Side-chain replacements in a minibinder against a Fibrobacter protein

The surface covered by this binder was a stretch of beta sheet, with its flanking loops and a neighboring helix, on the major paralogous domain-containing protein from Fibrobacter. Aromatic and aliphatic side chains lay there among glutamates and lysines. The binder was a helical miniprotein of 78 residues.

The target sequence, which may be one domain of the protein: MNRTFAILALLALSFAINACDSNSEVGTMTDSRDGQTYRTVKIGEQVWMAENLNFKTDSSWCYKDEESNCQKYGRLYSWNAARGACPADWHLPSKAEFETLFRAVGGTQDKENEKKWMGAGTKLKSTSGWESSAKGLAFGLALAMPAHIKSKDGLKNLSDLSISSNGTDDYSFTALPAGIKEVYYNYEGFYAEFWSSTEVNSEFANNAEAYKLHLVSPTKTAVLNGTFKEFGLSVRCVRD

The starting binder: SIPDAVIEYLKDPGNVAKLLAEHLLQPDESRERIVDFIRAIAREHRANSDNPEDFLLLLRVYRDLELIDDVADEKEDA

In silico complex, binder last:
């Protein structure tokens, strides 16, 4: 078999693979600072990292201080660390850049609560790793219910509630439920939260909060809301 | 002070349960203001307390309120 046929076969295979792509263009990038490689994906007109950033900085953490969680989920960053953590030619996405992402995946903004984007969450979540049990949800609802509804059978039914919380990952964004760091680590398998570069500028925020993308296991909704800048959240860089 | 009164109110689990139950019944605008109010109190207490228990209480209440808000929209999608 001569070299010309092998080269033509490789080009034909590459063309056939590209022709079979439906709605995503995938790639890779390497962070020159530490040699780590990340998958990338084009969604609409934006190019996103398809993995959480794992570049080590001060005020960043592996979930529960376990290095294996950094390998699985990337690092959790304070907001101040997150502002400078993305490699050259990439940046921490703004609130508006997340909204562009939500529109590109077919999400619709709630008319009465502009922070909520219906349908976007399920399209961004990974297809595995999300808690299939609603134990946290059932506990929260049980606390909210009147005592007369909290019968033994009612609590049993809530504890048996099984919500498939894995996403469809239609665009290869692959949001993992990495959890967060507040005072302690919490919510692995249940929360994915990502910093934005946009500060919360309400009179009640007093420059202590920034917007984040919030995804939670039992919902299809993506939410952009504020949290405290010292908390540890994931970072997803978007290309300049 | 008003923040101290809110914290004392929330130390009673029955009052937390009442707050959460009433929150589920509120329209979106009222829910957002309540969440913002709880965050403002938590923000005031995160740096200035010798007793982190008040801050942890407020975070727990905030997360439960947030979860109620998250799931309320799922009922409308069904």
């Amino acid at each position: 078999m001569n070299r010309t046929f092998a080269i033509l076969a490789l080009l034909a295979l590459s063309f056939a693979i590209n022709a079979c792509d439906s709605n995503s263009e995938v790639g890779t990038m390497t962070d020159s600072r530490d040699g780590q490689t990340y998958r990338t994906v084009k969604i609409g007109e934006q190019v996103w990292m398809a993995e959480n950033l794992n570049f080590k900085t001060d005020s960043s953490w592996c979930y529960k201080d376990e290095e294996s969680n950094c390998q699985k989920y990337g690092r959790l960053y304070s907001w101040n660390a997150a502002r400078g953590a993305c490699p050259a030619d990439w940046h921490l996405p703004s609130k508006a850049e997340f909204e562009t992402l939500f529109r590109a995946v077919g999400g619709t903004q709630d008319k009465e609560n502009e922070k909520k984007w219906m349908g976007a969450g399920t399209k961004l979540k990974s297809t595995s790793g999300w808690e299939s049990s609603a134990k946290g949800l059932a506990f929260g609802l049980a606390l909210a219910m009147p005592a007369h509804i909290k019968s033994k059978d009612g609590l049993k039914n809530l504890s048996d509630l099984s919500i498939s919380s894995n996403g469809t990952d239609d665009y290869s964004f692959t949001a993992l439920p990495a959890g967060i760091k507040e005072v302690y680590y919490n919510y692995e398998g249940f929360y994915a939260e990502f910093w934005s570069s946009t500060e919360v500028n309400s009179e009640f925020a007093n420059n202590a909060e920034a917007y984040k993308l919030h995804l939670v296991s039992p919902t299809k909704t993506a939410v952009l809301n504020g949290t405290f800048k010292e908390f540890g959240l994931s970072v997803r860089c978007v290309r300049d | 002070s008003i923040p101290d009164a809110v914290i004392e109110y929330l130390k009673d689990p029955g009052n937390v349960a009442k707050l959460l139950a009433e929150h589920l019944l509120q329209p979106d605008e009222s829910r957002e203001r309540i969440v913002d109010f709880i965050r403002a109190i938590a923000r005031e207490h995160r740096a200035n307390s010798d007793n982190p228990e008040d801050f942890l209480l407020l975070l727990r209440v905030y997360r439960d309120l947030e979860l109620i808000d998250d799931v309320a929209d799922e009922k409308e999608d069904a």

Helix 3 of the binder ran past target K115, E209 and F228. Helix 4 crossed the sheet from target V183 and Y184 to the loop holding T219 and K220, while helix 2 touched target A144. In each round, a variant was compared with the parent, meaning the best design up to that point. All structures and all shifts in binding came from computation, and none was checked by experiment.

In round 1, binder R46 was changed to methionine (R46M), and predicted affinity was lower. The arginine, in helix 3, had rested against target F228 and E230 and formed a salt bridge with the latter. Methionine is long but uncharged, so loss of that bridge was a plausible cause, although the variant could not be placed reliably on the target.

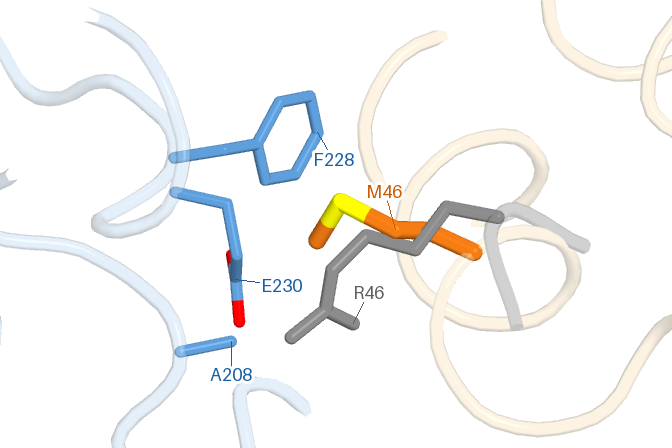
R46M near target F228 and E230, with the old side chain in gray, the new one in orange and target residues in blue. Here and below, any dashes link polar atoms that lie close in one sampled model; the discussion ignores those that don't recur across predictions.

Round 2 combined A17V in helix 2 with D73V in helix 4, a pair disfavored by the calculation. Binder A17 had grazed target A144, while D73 had touched target M118 and paired with K116. Valine branches close to the backbone and generally suits helices less well than alanine, but without a dependable model of the complex, neither replacement could be singled out.

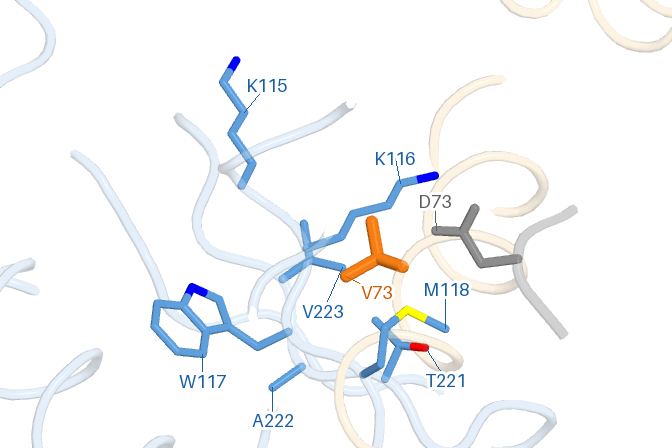
D73V, overlaid on the parent's pose, near target K115, K116 and M118.

Round 3 tested D73Q alone, and predicted affinity was essentially unchanged. The glutamine gave up the salt bridge to target K116 but also removed a negative charge near target D110, and binder V71 gained contact with target P218. These effects may have cancelled. The starting design remained the parent.

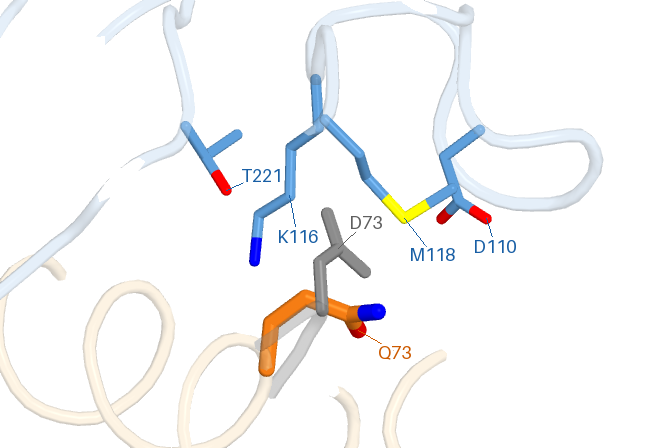
D73Q beside target D110, K116 and M118.

The helix 4 replacement E66S, in round 4, was expected to reduce affinity. Despite lying near the like charge of target E193, the glutamate had made a salt bridge to K212, a hydrogen bond to N225 and a contact with H214. Serine was probably too short to reach these partners on the sheet, though its own position was uncertain.

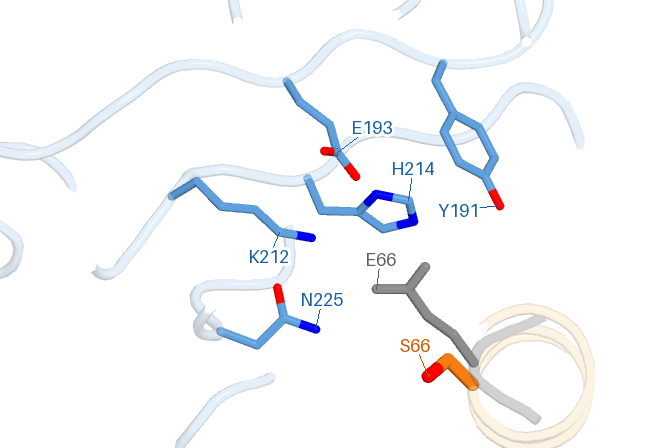
E66S with target E193, K212, H214 and N225.

Round 5 returned to helix 3 with R46L, which lowered predicted affinity. No trustworthy bound arrangement emerged. Leucine could in principle offer a nonpolar surface to target F228, but like methionine it had no charge to pair with E230.

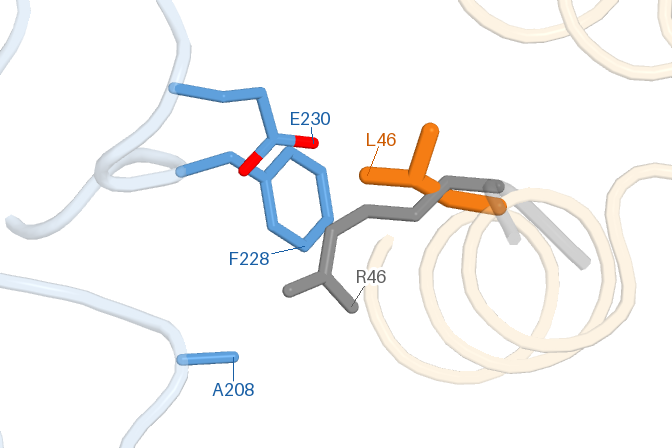
R46L, overlaid on the parent's pose, near target A208, F228 and E230.

Round 6 placed tyrosine at the same position (R46Y) and was also disfavored, again with the binding geometry unresolved. Flexible, branched and aromatic neutral side chains had now all fallen short of arginine, which suggested that the positive charge facing target E230 mattered more than bulk.

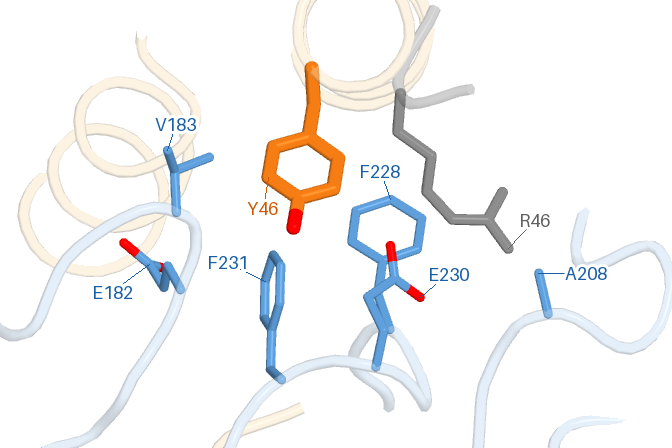
R46Y, overlaid on the parent's pose, near target F228, E230 and F231.

In round 7, the adjacent helix 4 replacements D69H and D70I were together expected to reduce affinity. The backbone of binder D69 had hydrogen-bonded to target K116, and D70 had hydrogen-bonded to target H214 while touching V216. Two negative charges were removed at once and the new contacts could not be established, so the cause remained open.

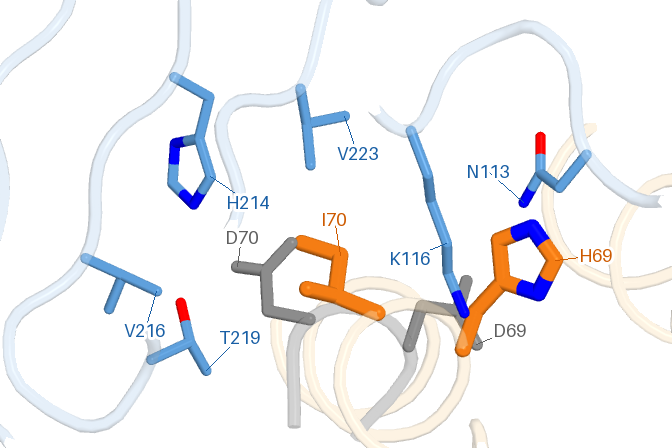
D69H and D70I among target K116, H214, V216 and V223.

Round 8 paired E32V with D70F, and predicted affinity fell. Valine in helix 3 could not preserve the salt bridge from binder E32 to target K115, nor could phenylalanine keep the aspartate's hydrogen bond to target H214. Either loss, or the bulk of the ring, might have been responsible, and the modelled complex was too uncertain to say. The starting design was still the parent.

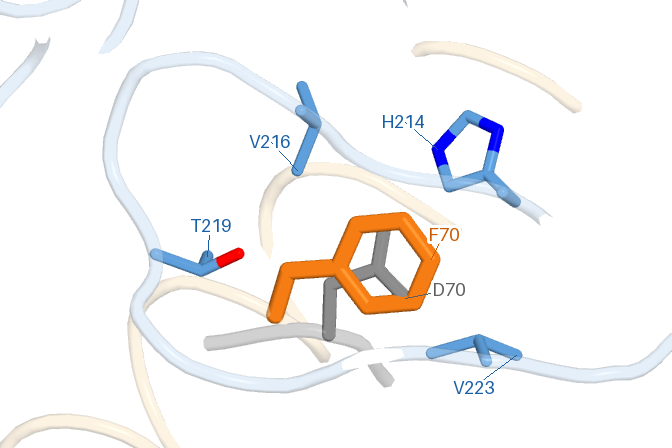
D70F facing target H214, V216, T219 and V223.

Round 9 joined R39Y with D73Q, and the calculation favored the combination. Binder R39, in helix 3, had formed a salt bridge with target E209 and a hydrogen bond to the backbone of G226. Tyrosine held E209 through a hydrogen bond instead and lay against both E209 and F228, while Q73 only brushed the target. Elsewhere, binder D70 gained a salt bridge to target K116, and binder R43 lost its hydrogen bond to the backbone of target F204.

Because D73Q alone had been neutral in the same parent, R39Y was the likelier source of the gain, perhaps because a ring tipped with a hydroxyl suits a site that is both aromatic and acidic. Both replacements were carried forward.

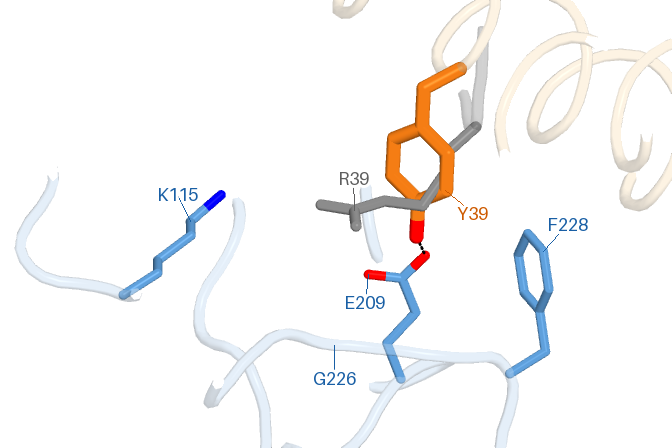
R39Y beside target E209, G226 and F228.

With R63L, in round 10, predicted affinity was much lower. From the middle of helix 4, the arginine had formed a salt bridge with target E182 and lain against Y187 and Y191. Leucine has neither the charge nor the reach of arginine, which probably explained the large loss, although the variant gave no reliable complex to inspect.

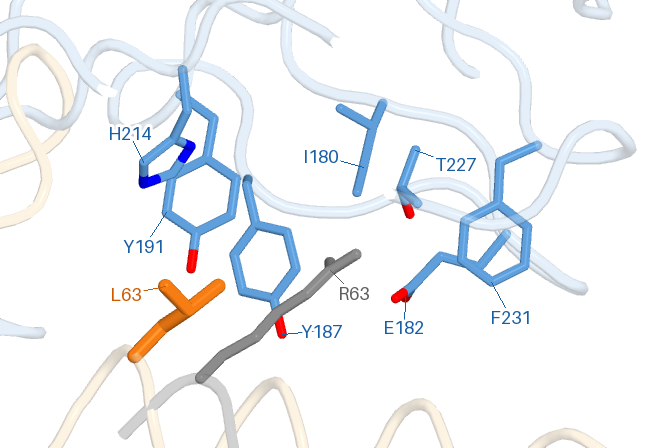
R63L, overlaid on the parent's pose, near target E182, Y187 and Y191.

Round 11 introduced P52K near the beginning of helix 4, a replacement expected to enhance affinity greatly. Proline had made no lasting contact with the target, whereas lysine touched target V183. At the far end of the helix, binder E74 gained a hydrogen bond to target T221. These modest changes did not explain so large an effect, and removing the proline may have altered how the helix sat. The variant became the parent.

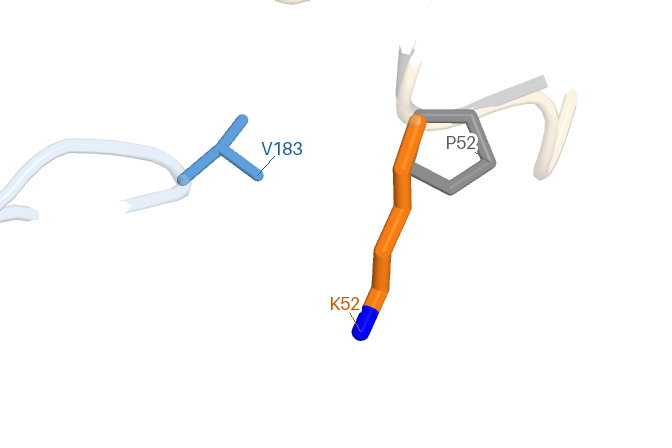
P52K next to target V183.

In round 12, L24A and K75A together left predicted affinity about the same. Binder L24, in helix 2, had lacked a consistent partner, and alanine there only skimmed target L141 and M145. Position 75 exchanged a contact with target N157 for one with M145. Neither long side chain appeared essential, and the parent was retained.

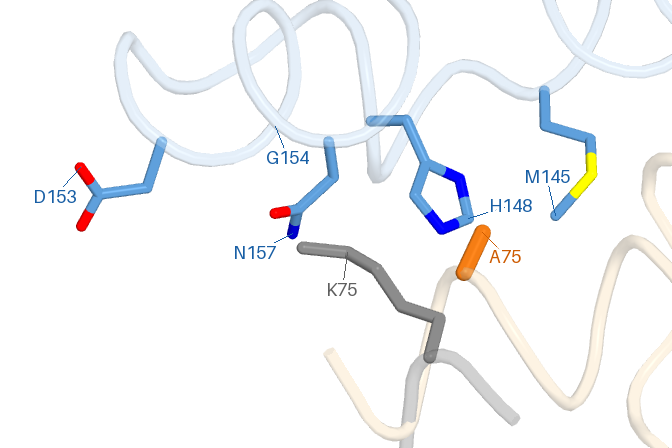
K75A near target M145, H148 and N157.

Round 13 made the single replacement D70L, and predicted affinity was higher. The aspartate's salt bridge to target K116 gave way to leucine contacts with K116, T219 and V223. Meanwhile binder E32 took up a salt bridge with K116, although it also came near the like charge of target D110, and binder A17 settled against target A144.

Leucine plausibly suited the nonpolar parts of this patch while the lysine found another partner. The earlier isoleucine and phenylalanine variants differed in shape and parent, and each had also lost a second acidic residue, D69 or E32, so they had not tested position 70 alone. D70L was carried forward.

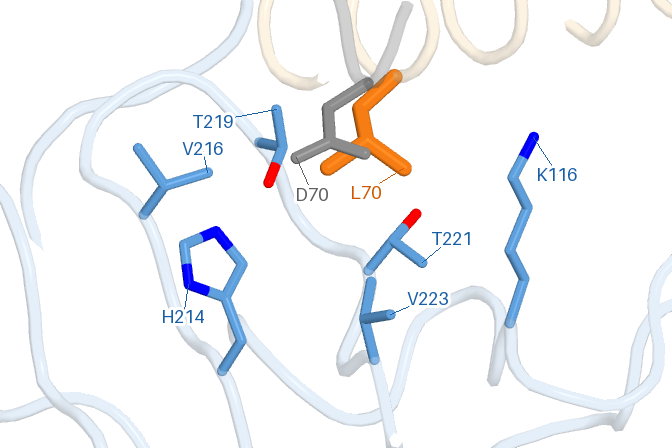
D70L among target K116, T219 and V223.

The calculation was indifferent to L56A in round 14. Leucine, early in helix 4, had leaned on target Y184, and alanine touched both V183 and Y184. Binder E53 also gained packing against Y184, while the salt bridge from binder D36 to target K115 was lost. A small side chain seemed sufficient here, but the replacement was not kept.

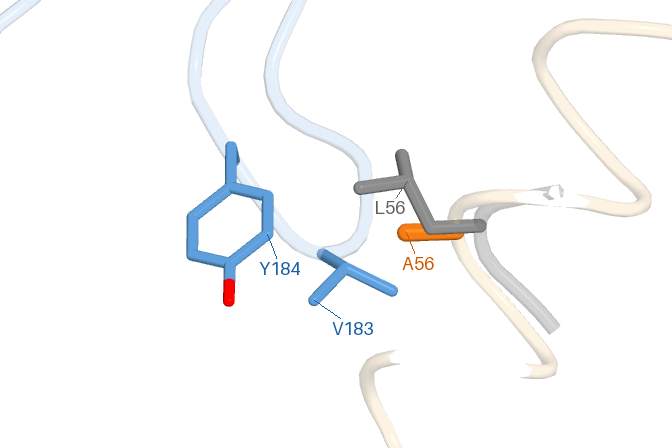
L56A beside target V183 and Y184.

E74I, in round 15, was expected to reduce affinity sharply. Near the end of helix 4, the glutamate had contacted target I163, T219 and K220, with hydrogen bonds to the backbone of K220 and T221 and to the T221 side chain. An isoleucine side chain can make none of those bonds, so an anchor was probably lost. No credible binding mode was obtained, and the parent stood.

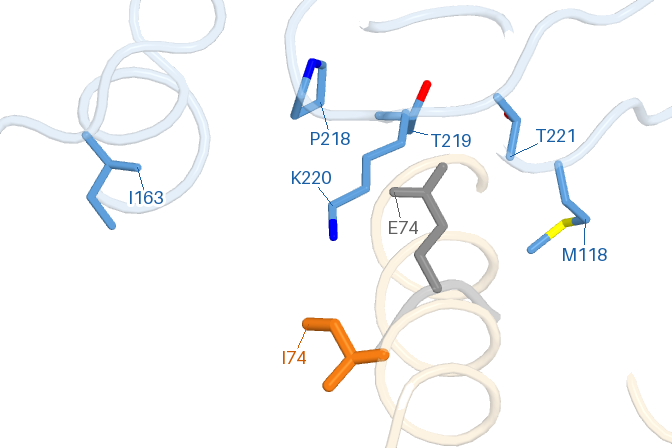
E74I with target I163, T219, K220 and T221.

Round 16 combined V16T with R63Y and was disfavored by the calculation. Binder position 16, in helix 2, made no persistent target contact with either side chain. Tyrosine at position 63 still met target Y191 but lost the contact with Y187 and the salt bridges that arginine made in this parent to E182 and E193. Together with R63L, this pointed to a need for positive charge, although an effect of V16T on the binder's fold could not be excluded.

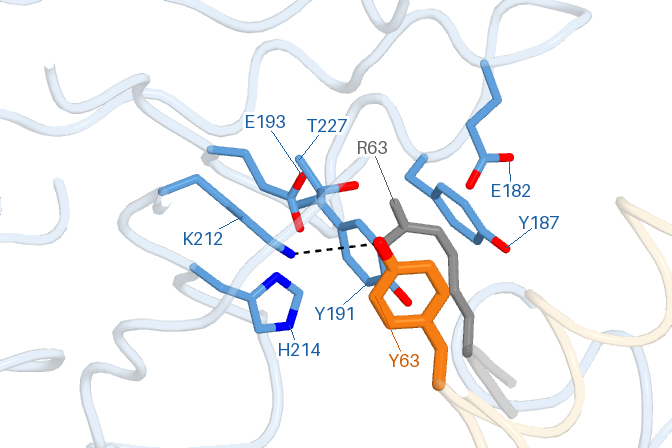
R63Y among target E182, Y187, Y191 and E193.

The best design overall was the parent established in round 13, carrying R39Y, P52K, D70L and D73Q. Its predicted affinity was much higher than that of the starting binder, and its interface was modelled with confidence.

The final sequence: SIPDAVIEYLKDPGNVAKLLAEHLLQPDESRERIVDFIYAIAREHRANSDNKEDFLLLLRVYRDLELIDLVAQEKEDA

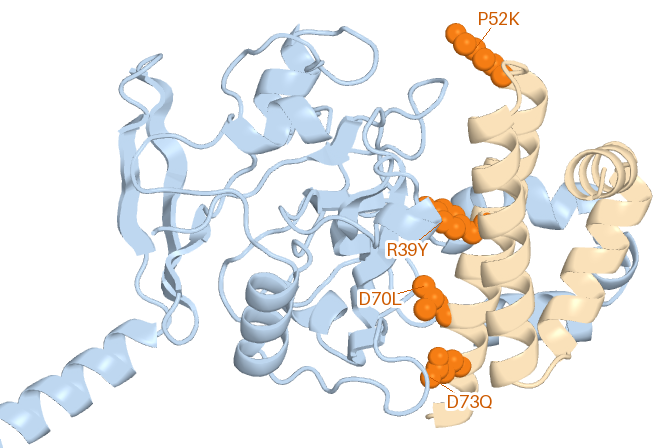
The whole final complex, with the target in pale blue, the binder in pale orange and side chains that differ from the start as orange spheres.

Taken together, the predictions favored a binder that kept long, charged side chains at its polar anchors: R46 opposite target E230, R63 opposite target E182 and E193, E66 reaching target N225, and E74 bonded to target K220 and T221. Around them, they favored tyrosine at binder position 39 against target E209 and F228, and leucine at position 70 against target K116, T219 and V223. Lysine was strongly preferred to proline at position 52, although its contact with target V183 did not persist in the final model. Binder R43, F55 and L59 covered the target's phenylalanines but were never varied.

Binder positions 24, 56 and 75 tolerated alanine, and position 73 tolerated glutamine. The changes to avoid, by these predictions, were shortening E66 to serine and trading the other charged anchors for nonpolar or aromatic side chains, above all at R63 and E74.